# Shaping a minibinder against PilT

A tyrosine on a strand of the bacterial twitching motility protein PilT offers a binder both an aromatic ring and a hydrogen-bonding hydroxyl. Around it lie hydrophobic side chains and acidic loops.

The target sequence: MAVARFRFYEELNDFLPVAQRKREIELRFEPPAPVRHLIEGLGVPHTEIEIILVNGESVGLERQIEDGDRVSVYPVFEALDVTPLLRLRPHPLRELLFLADAHLGKLARHLRMLGFDTLFFNDLGDRELAELAGRQRRILLSRDRALLMRGTISHGSLIRSTDPREQLRQVVQRFDLGHCLKPFSRCMECNELLRATDKTMVLKQLPPGVAERYDAFLQCSGCGKVFWKGSHYREMRRFIDDLVGQPRE

The starting binder, 65 residues in two helices: MTERERRLRWWRRKLAQSQRHYSFLADIYDHNKAAGNGDEEYLRLTAAIMAQAQRHIAKAKRKLQ

Here is the predicted structure of the unmutated complex.
């Protein structure tokens, strides 16, 4: 039986019981044990962390922990390239590709509206989601902590709210998305790119009054759905502008 | 909320974010140095990224003036 000491920084403490937050945790274990096993046993998914130090040395997830080891665990560094310091994964997250689990359909639609490639499937199981996230190097968005701990996934975010607008707030802020918004570039329904289309080509798909008020239309090349910048778009845009607040240059 | 208020909120958030990154990197640097691992390259790389975080802090402070 051995003892190691763990310290978790910032938002990683949200995964811990209140009594263990923001302090050194003494953990008894049977050595040797991989650091990932011990961290996830405390409730913190490997997909939420970026750097692990063992006795000051940056290590990978398979580092064997021994008696007396001191372990410090750090979260994702938004908008800062820490690639030279990584030992957990070959590269930090560079592309903002998402995969949302079955309960996050509205979040997926919101992310697509902001221009982010976001996959969503009603009928994929946990194994298939984890494999897809790993294979395509997608950020897995889920309310299921255990899914986020699967070994094939490199990055993820536990979605805590049931309110789609708060879910979007969490993701936009966690991944610093305000710098790279491309509103109205992706289909909210099928994730394919939108293309400009002539109003005459889509007239039958428009609700009453829309053809008279709007001249610029976009159509999904995958599913054929038609989009325009109406009152719903303007309402959502105001929400995002308040959330992000990025100044004009 | 006005555009000015929104801009100030944005730069305050960026300042806090950059200060947080600097603090993490400083902790990483100090722990690695104290361990005596002999990994001078890791310390150098960490210091270089800390300098980047400091530039982000300075930019945010200028925008908040």
């Amino acid at each position: 039986m051995a003892v190691a000491r763990f310290r978790f920084y910032e938002e990683l403490n949200d995964f811990l019981p209140v009594a263990q937050r923001k302090r050194e945790i003494e953990l008894r274990f049977e050595p040797p044990a991989p650091v990932r096993h011990l961290i996830e046993g405390l409730g913190v998914p490997h997909t939420e962390i970026e750097i692990i130090l063992v006795n000051g040395e940056s290590v990978g997830l398979e580092r064997q922990i021994e008696d007396g080891d001191r372990v410090s665990v750090y979260p994702v560094f938004e908008a800062l390239d820490v690639t030279p310091l990584l030992r957990l994964r070959p590269h930090p997250l560079r592309e903002l590709l998402f995969l949302a689990d079955a309960h996050l359909g509205k979040l997926a639609r919101h992310l697509r509206m902001l221009g982010f490639d976001t996959l969503f499937f009603n009928d994929l199981g946990d194994r298939e989601l984890a494999e897809l996230a790993g294979r395509q190097r997608r950020i897995l968005l889920s309310r299921d902590r255990a899914l986020l701990m699967r070994g094939t996934i490199s990055h993820g975010s536990l979605i805590r709210s049931t309110d789609p607008r708060e879910q979007l707030r969490q993701v936009v802020q966690r991944f610093d998305l305000g710098h790279c918004l491309k509103p109205f570039s992706r289909c909210m329904e099928c994730n394919e790119l939108l293309r400009a289309t002539d109003k005459t080509m889509v007239l039958k798909q428009l609700p009453p009054g829309v053809a008279e008020r709007y001249d610029a239309f976009l159509q999904c090349s995958g599913c054929g759905k038609v989009f325009w910048k109406g009152s719903h778009y303007r309402e959502m845009r105001r929400f995002i502008d308040d959330l992000v607040g990025q100044p004009r240059e | 909320m006005t555009e000015r208020e929104r801009r100030l909120r944005w730069w305050r958030r960026k300042l806090a974010q950059s200060q947080r990154h600097y603090s993490f990197l400083a902790d990483i640097y100090d722990h690695n140095k104290a361990a005596g691992n002999g990994d001078e390259e890791y310390l150098r790389l960490t210091a270089a990224i800390m300098a980047q975080a400091q530039r982000h802090i300075a930019k945010a402070k200028r925008k908040l003036q």

Each round mutated the best design so far, the incumbent. All structures and outcomes were computed, with nothing measured in a lab.

## Round 1: arginines 6 and 7 to leucine

On the binder's first helix, Arg6 formed a salt bridge with PilT's Asp242, hydrogen-bonded to the Asp241 backbone and touched Gly245. Arg7 lay against the target's Pro247. Two leucines: a worse predicted binder. The variant could not be placed reliably. Lost charge pairing may have mattered, but neither mutation was tested alone.

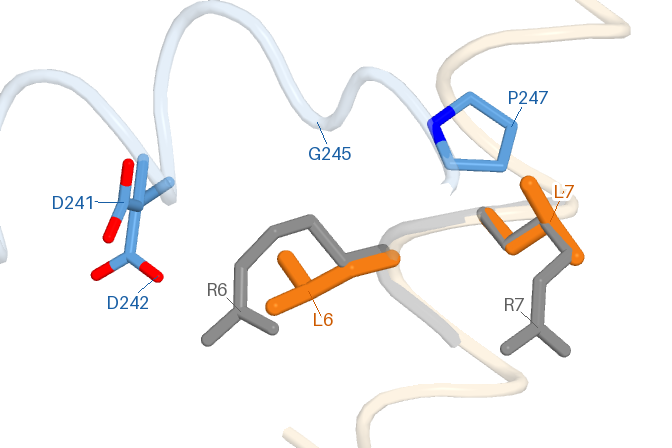
Arginines 6 and 7 to leucine, overlaid on the earlier pose, with old side chains gray, new ones orange and target Asp241, Asp242 and Pro247 blue. Throughout, dashed lines are the polar contacts of just the one model drawn; some don't hold up in repeat predictions, and the text doesn't count them.

## Round 2: tryptophan 11 to tyrosine

The binder's Trp11 also rested on PilT's Pro247. Tyrosine against this target: no predicted effect. The smaller ring kept that contact, suggesting either aromatic could cover the proline, while binder Arg6 lost its bond to the target backbone. The incumbent stayed.

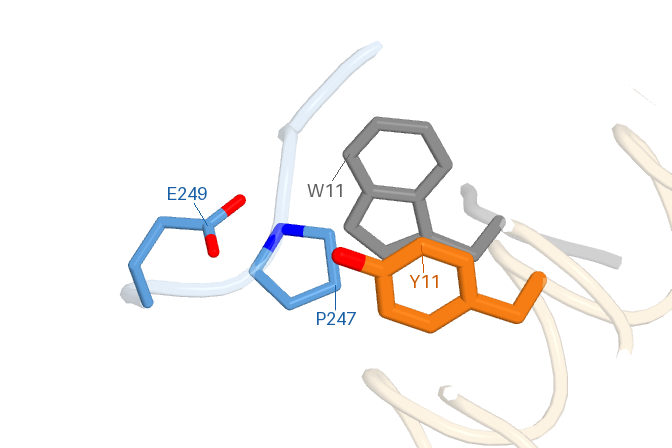
Tryptophan 11 to tyrosine, near target Pro247 and Glu249.

## Round 3: lysine 14 to leucine, aspartate 39 to glutamate

The binder's Lys14 paired with PilT's Asp176 and hydrogen-bonded to its His179. Asp39, in the binder's loop, had no lasting contact. The pair seemed to diminish predicted affinity. No dependable pose emerged. Leucine cannot make lysine's polar contacts, though either mutation could have been responsible.

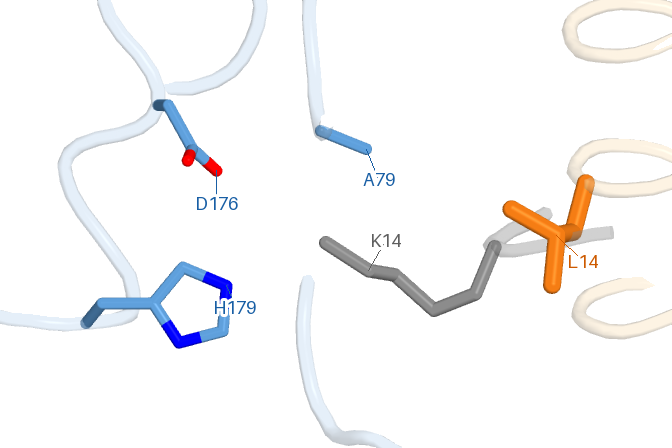
Lysine 14 to leucine, near target Asp176 and His179.

## Round 4: tryptophan 10 and aspartate 27 to valine

The binder's Trp10 covered PilT's His179 and Val244 through Pro247, while Asp27 touched the target's Tyr74. The computed verdict on two valines: neutral, so neither was kept. Both only grazed PilT, but the binder shifted, bringing its Phe24 against target Ile51 and Leu53, and its His21 against Tyr74. That packing may have offset the losses.

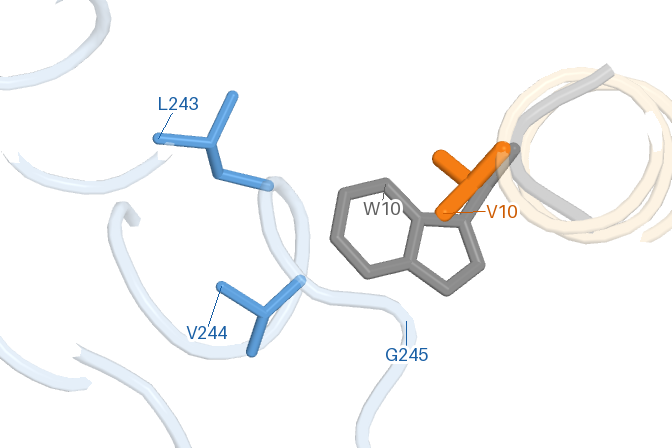
Tryptophan 10 to valine, near target Leu243 and Val244, with the old binder overlaid on the new pose.

## Round 5: asparagine 32 to phenylalanine, isoleucine 49 to leucine

The binder's Asn32 hydrogen-bonded to the backbone of PilT's Gly56. On the second helix, Ile49 nestled among target Leu80, Val82, Pro84 and Leu85. These two mutations: a worse binder in the model. Its placement was uncertain, so the contacts could not show whether added bulk or altered branching was at fault.

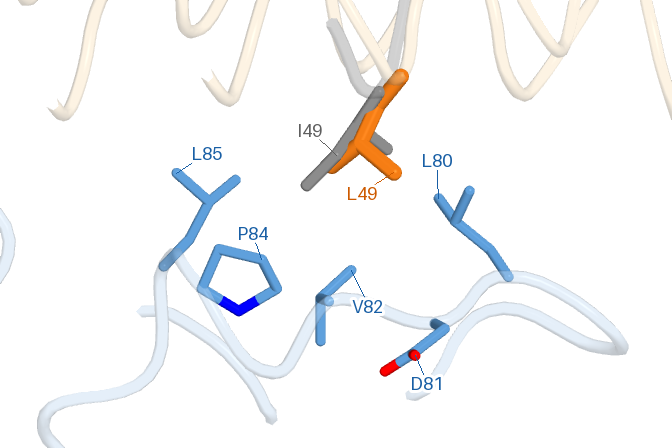
Isoleucine 49 to leucine, near target Leu80, Val82, Pro84 and Leu85.

## Round 6: histidine 21 to tryptophan

Midway along the first helix, His21 touched PilT's Phe77, Glu78 and Leu80, hydrogen-bonding to the glutamate's backbone and side chain. Tryptophan against this loop: predicted to be unfavorable. No convincing pose resulted, perhaps because the double ring was too large.

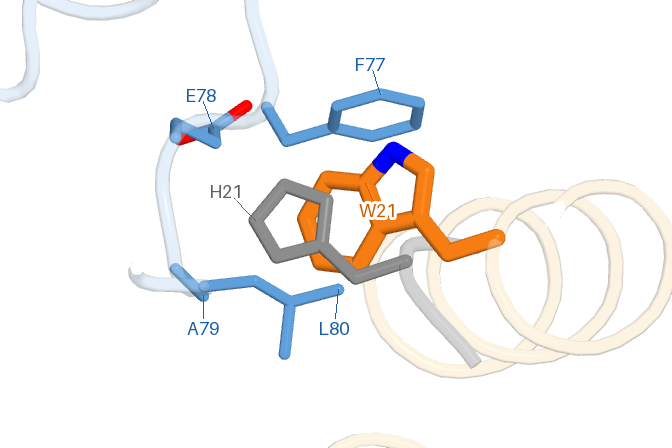
Histidine 21 to tryptophan, near target Phe77, Glu78 and Leu80.

## Round 7: histidine 31 to glutamine

Late in the first helix, His31 leaned on PilT's Leu53. Glutamine seemed to enhance predicted affinity, and this variant became the incumbent. Gln31 kept the packing and added hydrogen bonds to target Ser72 and Tyr74. Its flexible side chain probably carried the amide to hydroxyls that the ring had missed.

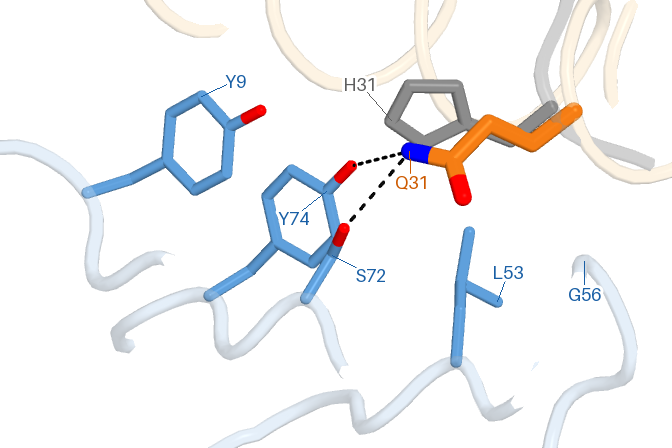
Histidine 31 to glutamine, near target Leu53, Ser72 and Tyr74.

## Round 8: glutamine 31 to methionine

The binder's Gln31 now touched Leu53 and bonded to both target hydroxyls. The computed verdict on methionine: a large loss. There was no trustworthy pose, but methionine has similar reach without the amide, which suggests that the hydrogen bonds mattered.

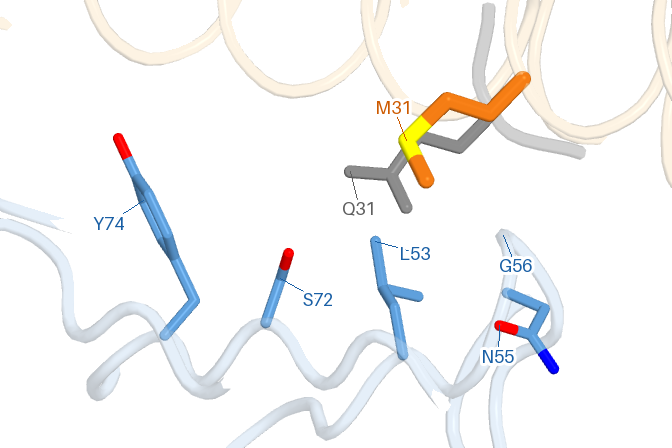
Glutamine 31 to methionine, near target Leu53, Ser72 and Tyr74.

## Round 9: isoleucine 28 to tyrosine

The binder's Ile28 sat against Ile51, Leu53 and Tyr74 on PilT's strands. Tyrosine here: a far worse predicted binder. The complex had no settled arrangement, and a long ring with a polar tip likely fitted this hydrophobic patch poorly.

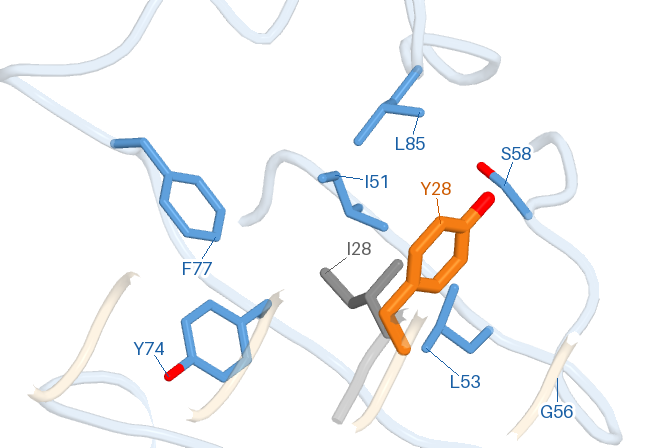
Isoleucine 28 to tyrosine, near target Ile51, Leu53 and Tyr74.

## Round 10: tryptophan 11 to tyrosine, asparagine 32 to valine

In the incumbent, Trp11 no longer touched PilT consistently, while Asn32 still bonded to the target's Gly56 backbone. This pair against PilT: strongly favorable in the prediction, and both were carried forward.

Tyr11 met target Pro247, Val32 brushed Leu53 and Gly56, and binder Lys63 gained a salt bridge to target Glu249. These modest changes do not fully explain the gain. Tyr11 alone had been neutral, but in an earlier design, so valine cannot take sole credit.

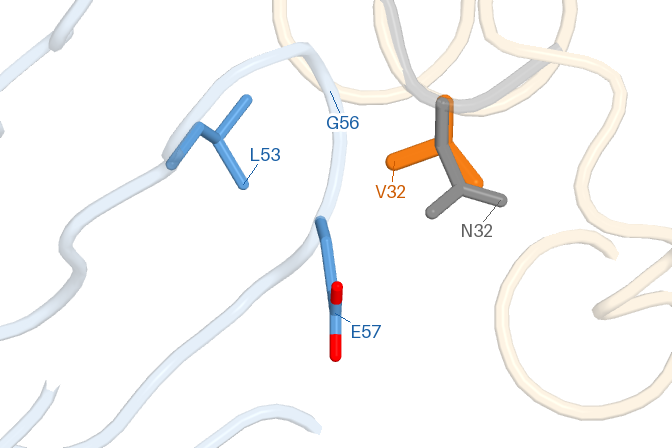
Asparagine 32 to valine, near target Leu53 and Gly56.

## Round 11: alanine 53 to tyrosine, lysine 59 to asparagine

On the second helix, Ala53 lightly touched PilT's Leu80, and Lys59 skimmed its Glu249. Together, the mutations seemed to diminish predicted affinity sharply. Without a reliable pose, crowding by tyrosine and the loss of a positive charge both remained plausible causes.

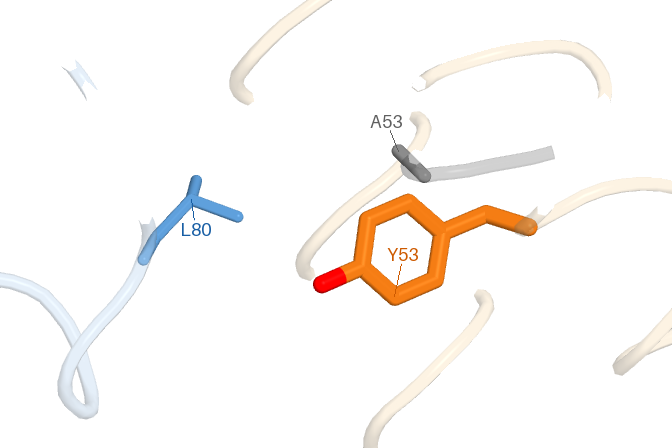
Alanine 53 to tyrosine, near target Leu80.

## Round 12: arginine 6 to tyrosine

The incumbent's Arg6 lay against PilT's Asp241. The computed verdict on tyrosine: a loss. Tyr6 bonded to the target's Gly245 backbone and touched Pro247, but binder Arg9 lost its hydrogen bond to the Asp242 backbone. As in round 1, this acidic stretch may have preferred a positive neighbor.

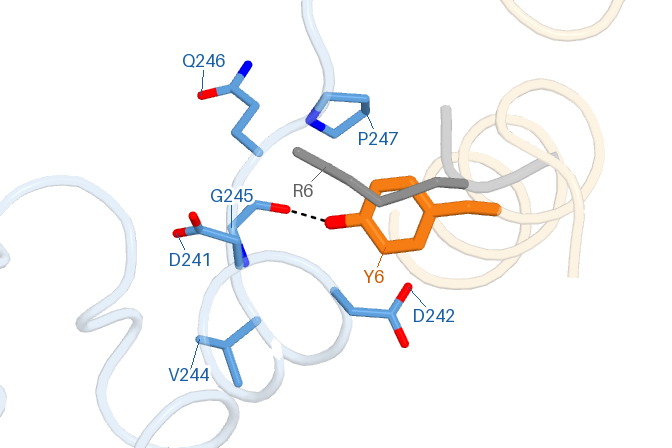
Arginine 6 to tyrosine, near target Asp241, Asp242, Gly245 and Pro247.

## Round 13: histidine 21 to asparagine

The binder's His21 still touched PilT's Phe77, Glu78 and Leu80, now without hydrogen bonds. Asparagine here: a better predicted binder, and the new incumbent.

Asn21 stayed against Phe77 and Leu80 and bonded to the Glu78 backbone. Binder Arg20 traded packing on target Glu10 for a bond to the Val76 backbone, while binder Arg9 lost its bond to Asp242. Given tryptophan's result, a compact polar side chain probably suited this loop.

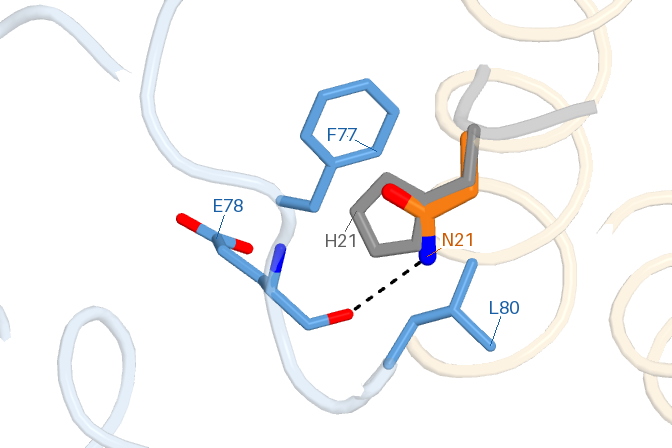
Histidine 21 to asparagine, near target Phe77, Glu78 and Leu80.

## Round 14: isoleucine 28 to proline

The binder's Ile28 still covered PilT's Ile51, Leu53 and Tyr74. Proline against this patch: predicted to be highly unfavorable. No clear pose emerged. Proline lacks the backbone hydrogen that a helix relies on, so it may have bent the helix as well as removing packing.

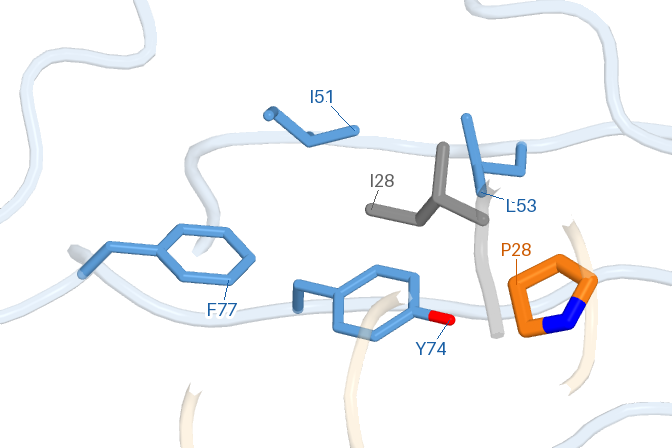
Isoleucine 28 to proline, near target Ile51, Leu53 and Tyr74.

## Round 15: leucine 25 to histidine

On the first helix, Leu25 rested on PilT's Phe77. Histidine seemed to diminish modelled affinity greatly. It still touched Phe77, but binder Asn21 lost that ring and Ile28 lost target Ile51. Binder Arg20 swapped its Val76 bond for a salt bridge with Glu78. A polar ring apparently unsettled the surrounding hydrophobic packing.

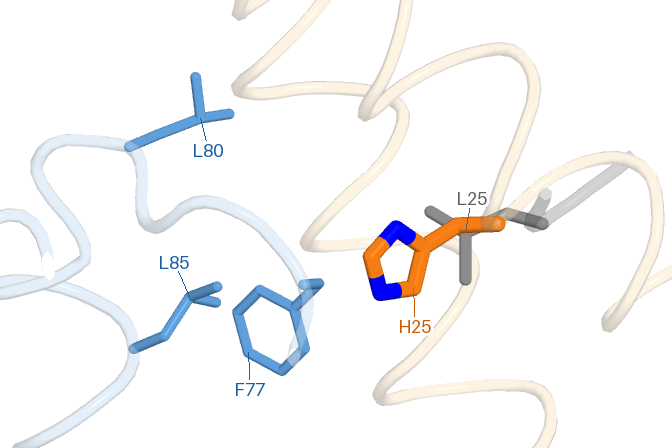
Leucine 25 to histidine, near target Phe77, Leu80 and Leu85.

## The final design

The best design came from round 13 and was predicted to bind far better than the start. It carried tryptophan 11 to tyrosine, histidine 21 to asparagine, histidine 31 to glutamine and asparagine 32 to valine.

Its sequence: MTERERRLRWYRRKLAQSQRNYSFLADIYDQVKAAGNGDEEYLRLTAAIMAQAQRHIAKAKRKLQ

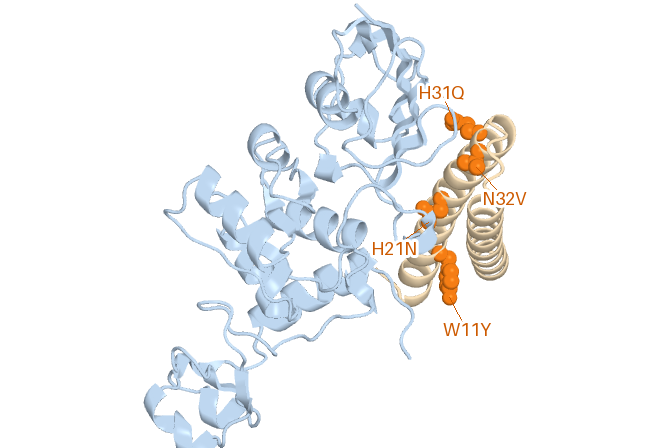
The final complex, with PilT pale blue, the binder pale orange and the mutated side chains as orange spheres.

## What PilT wants from a binder

The predictions favored a hydrophobic center, with binder Phe24, Leu25 and Ile28 covering PilT's Ile51, Leu53, Tyr74 and Phe77. From the second helix, Tyr42, Leu45 and Ile49 packed around target Pro84 and Leu85, though none was tested alone.

Around that center, they favored amides: binder Gln31 for the hydroxyls of Ser72 and Tyr74, and Asn21 for the Glu78 backbone. Arginine was preferred at binder position 6, near PilT's Asp242, and Tyr11 and Val32 were favored as a pair.

They disfavored tryptophan at binder position 21, histidine at 25, tyrosine or proline at 28, and methionine at 31. The modelled site rewarded aliphatic side chains at 25 and 28, flanked by hydrogen-bonding groups sized to reach their partners.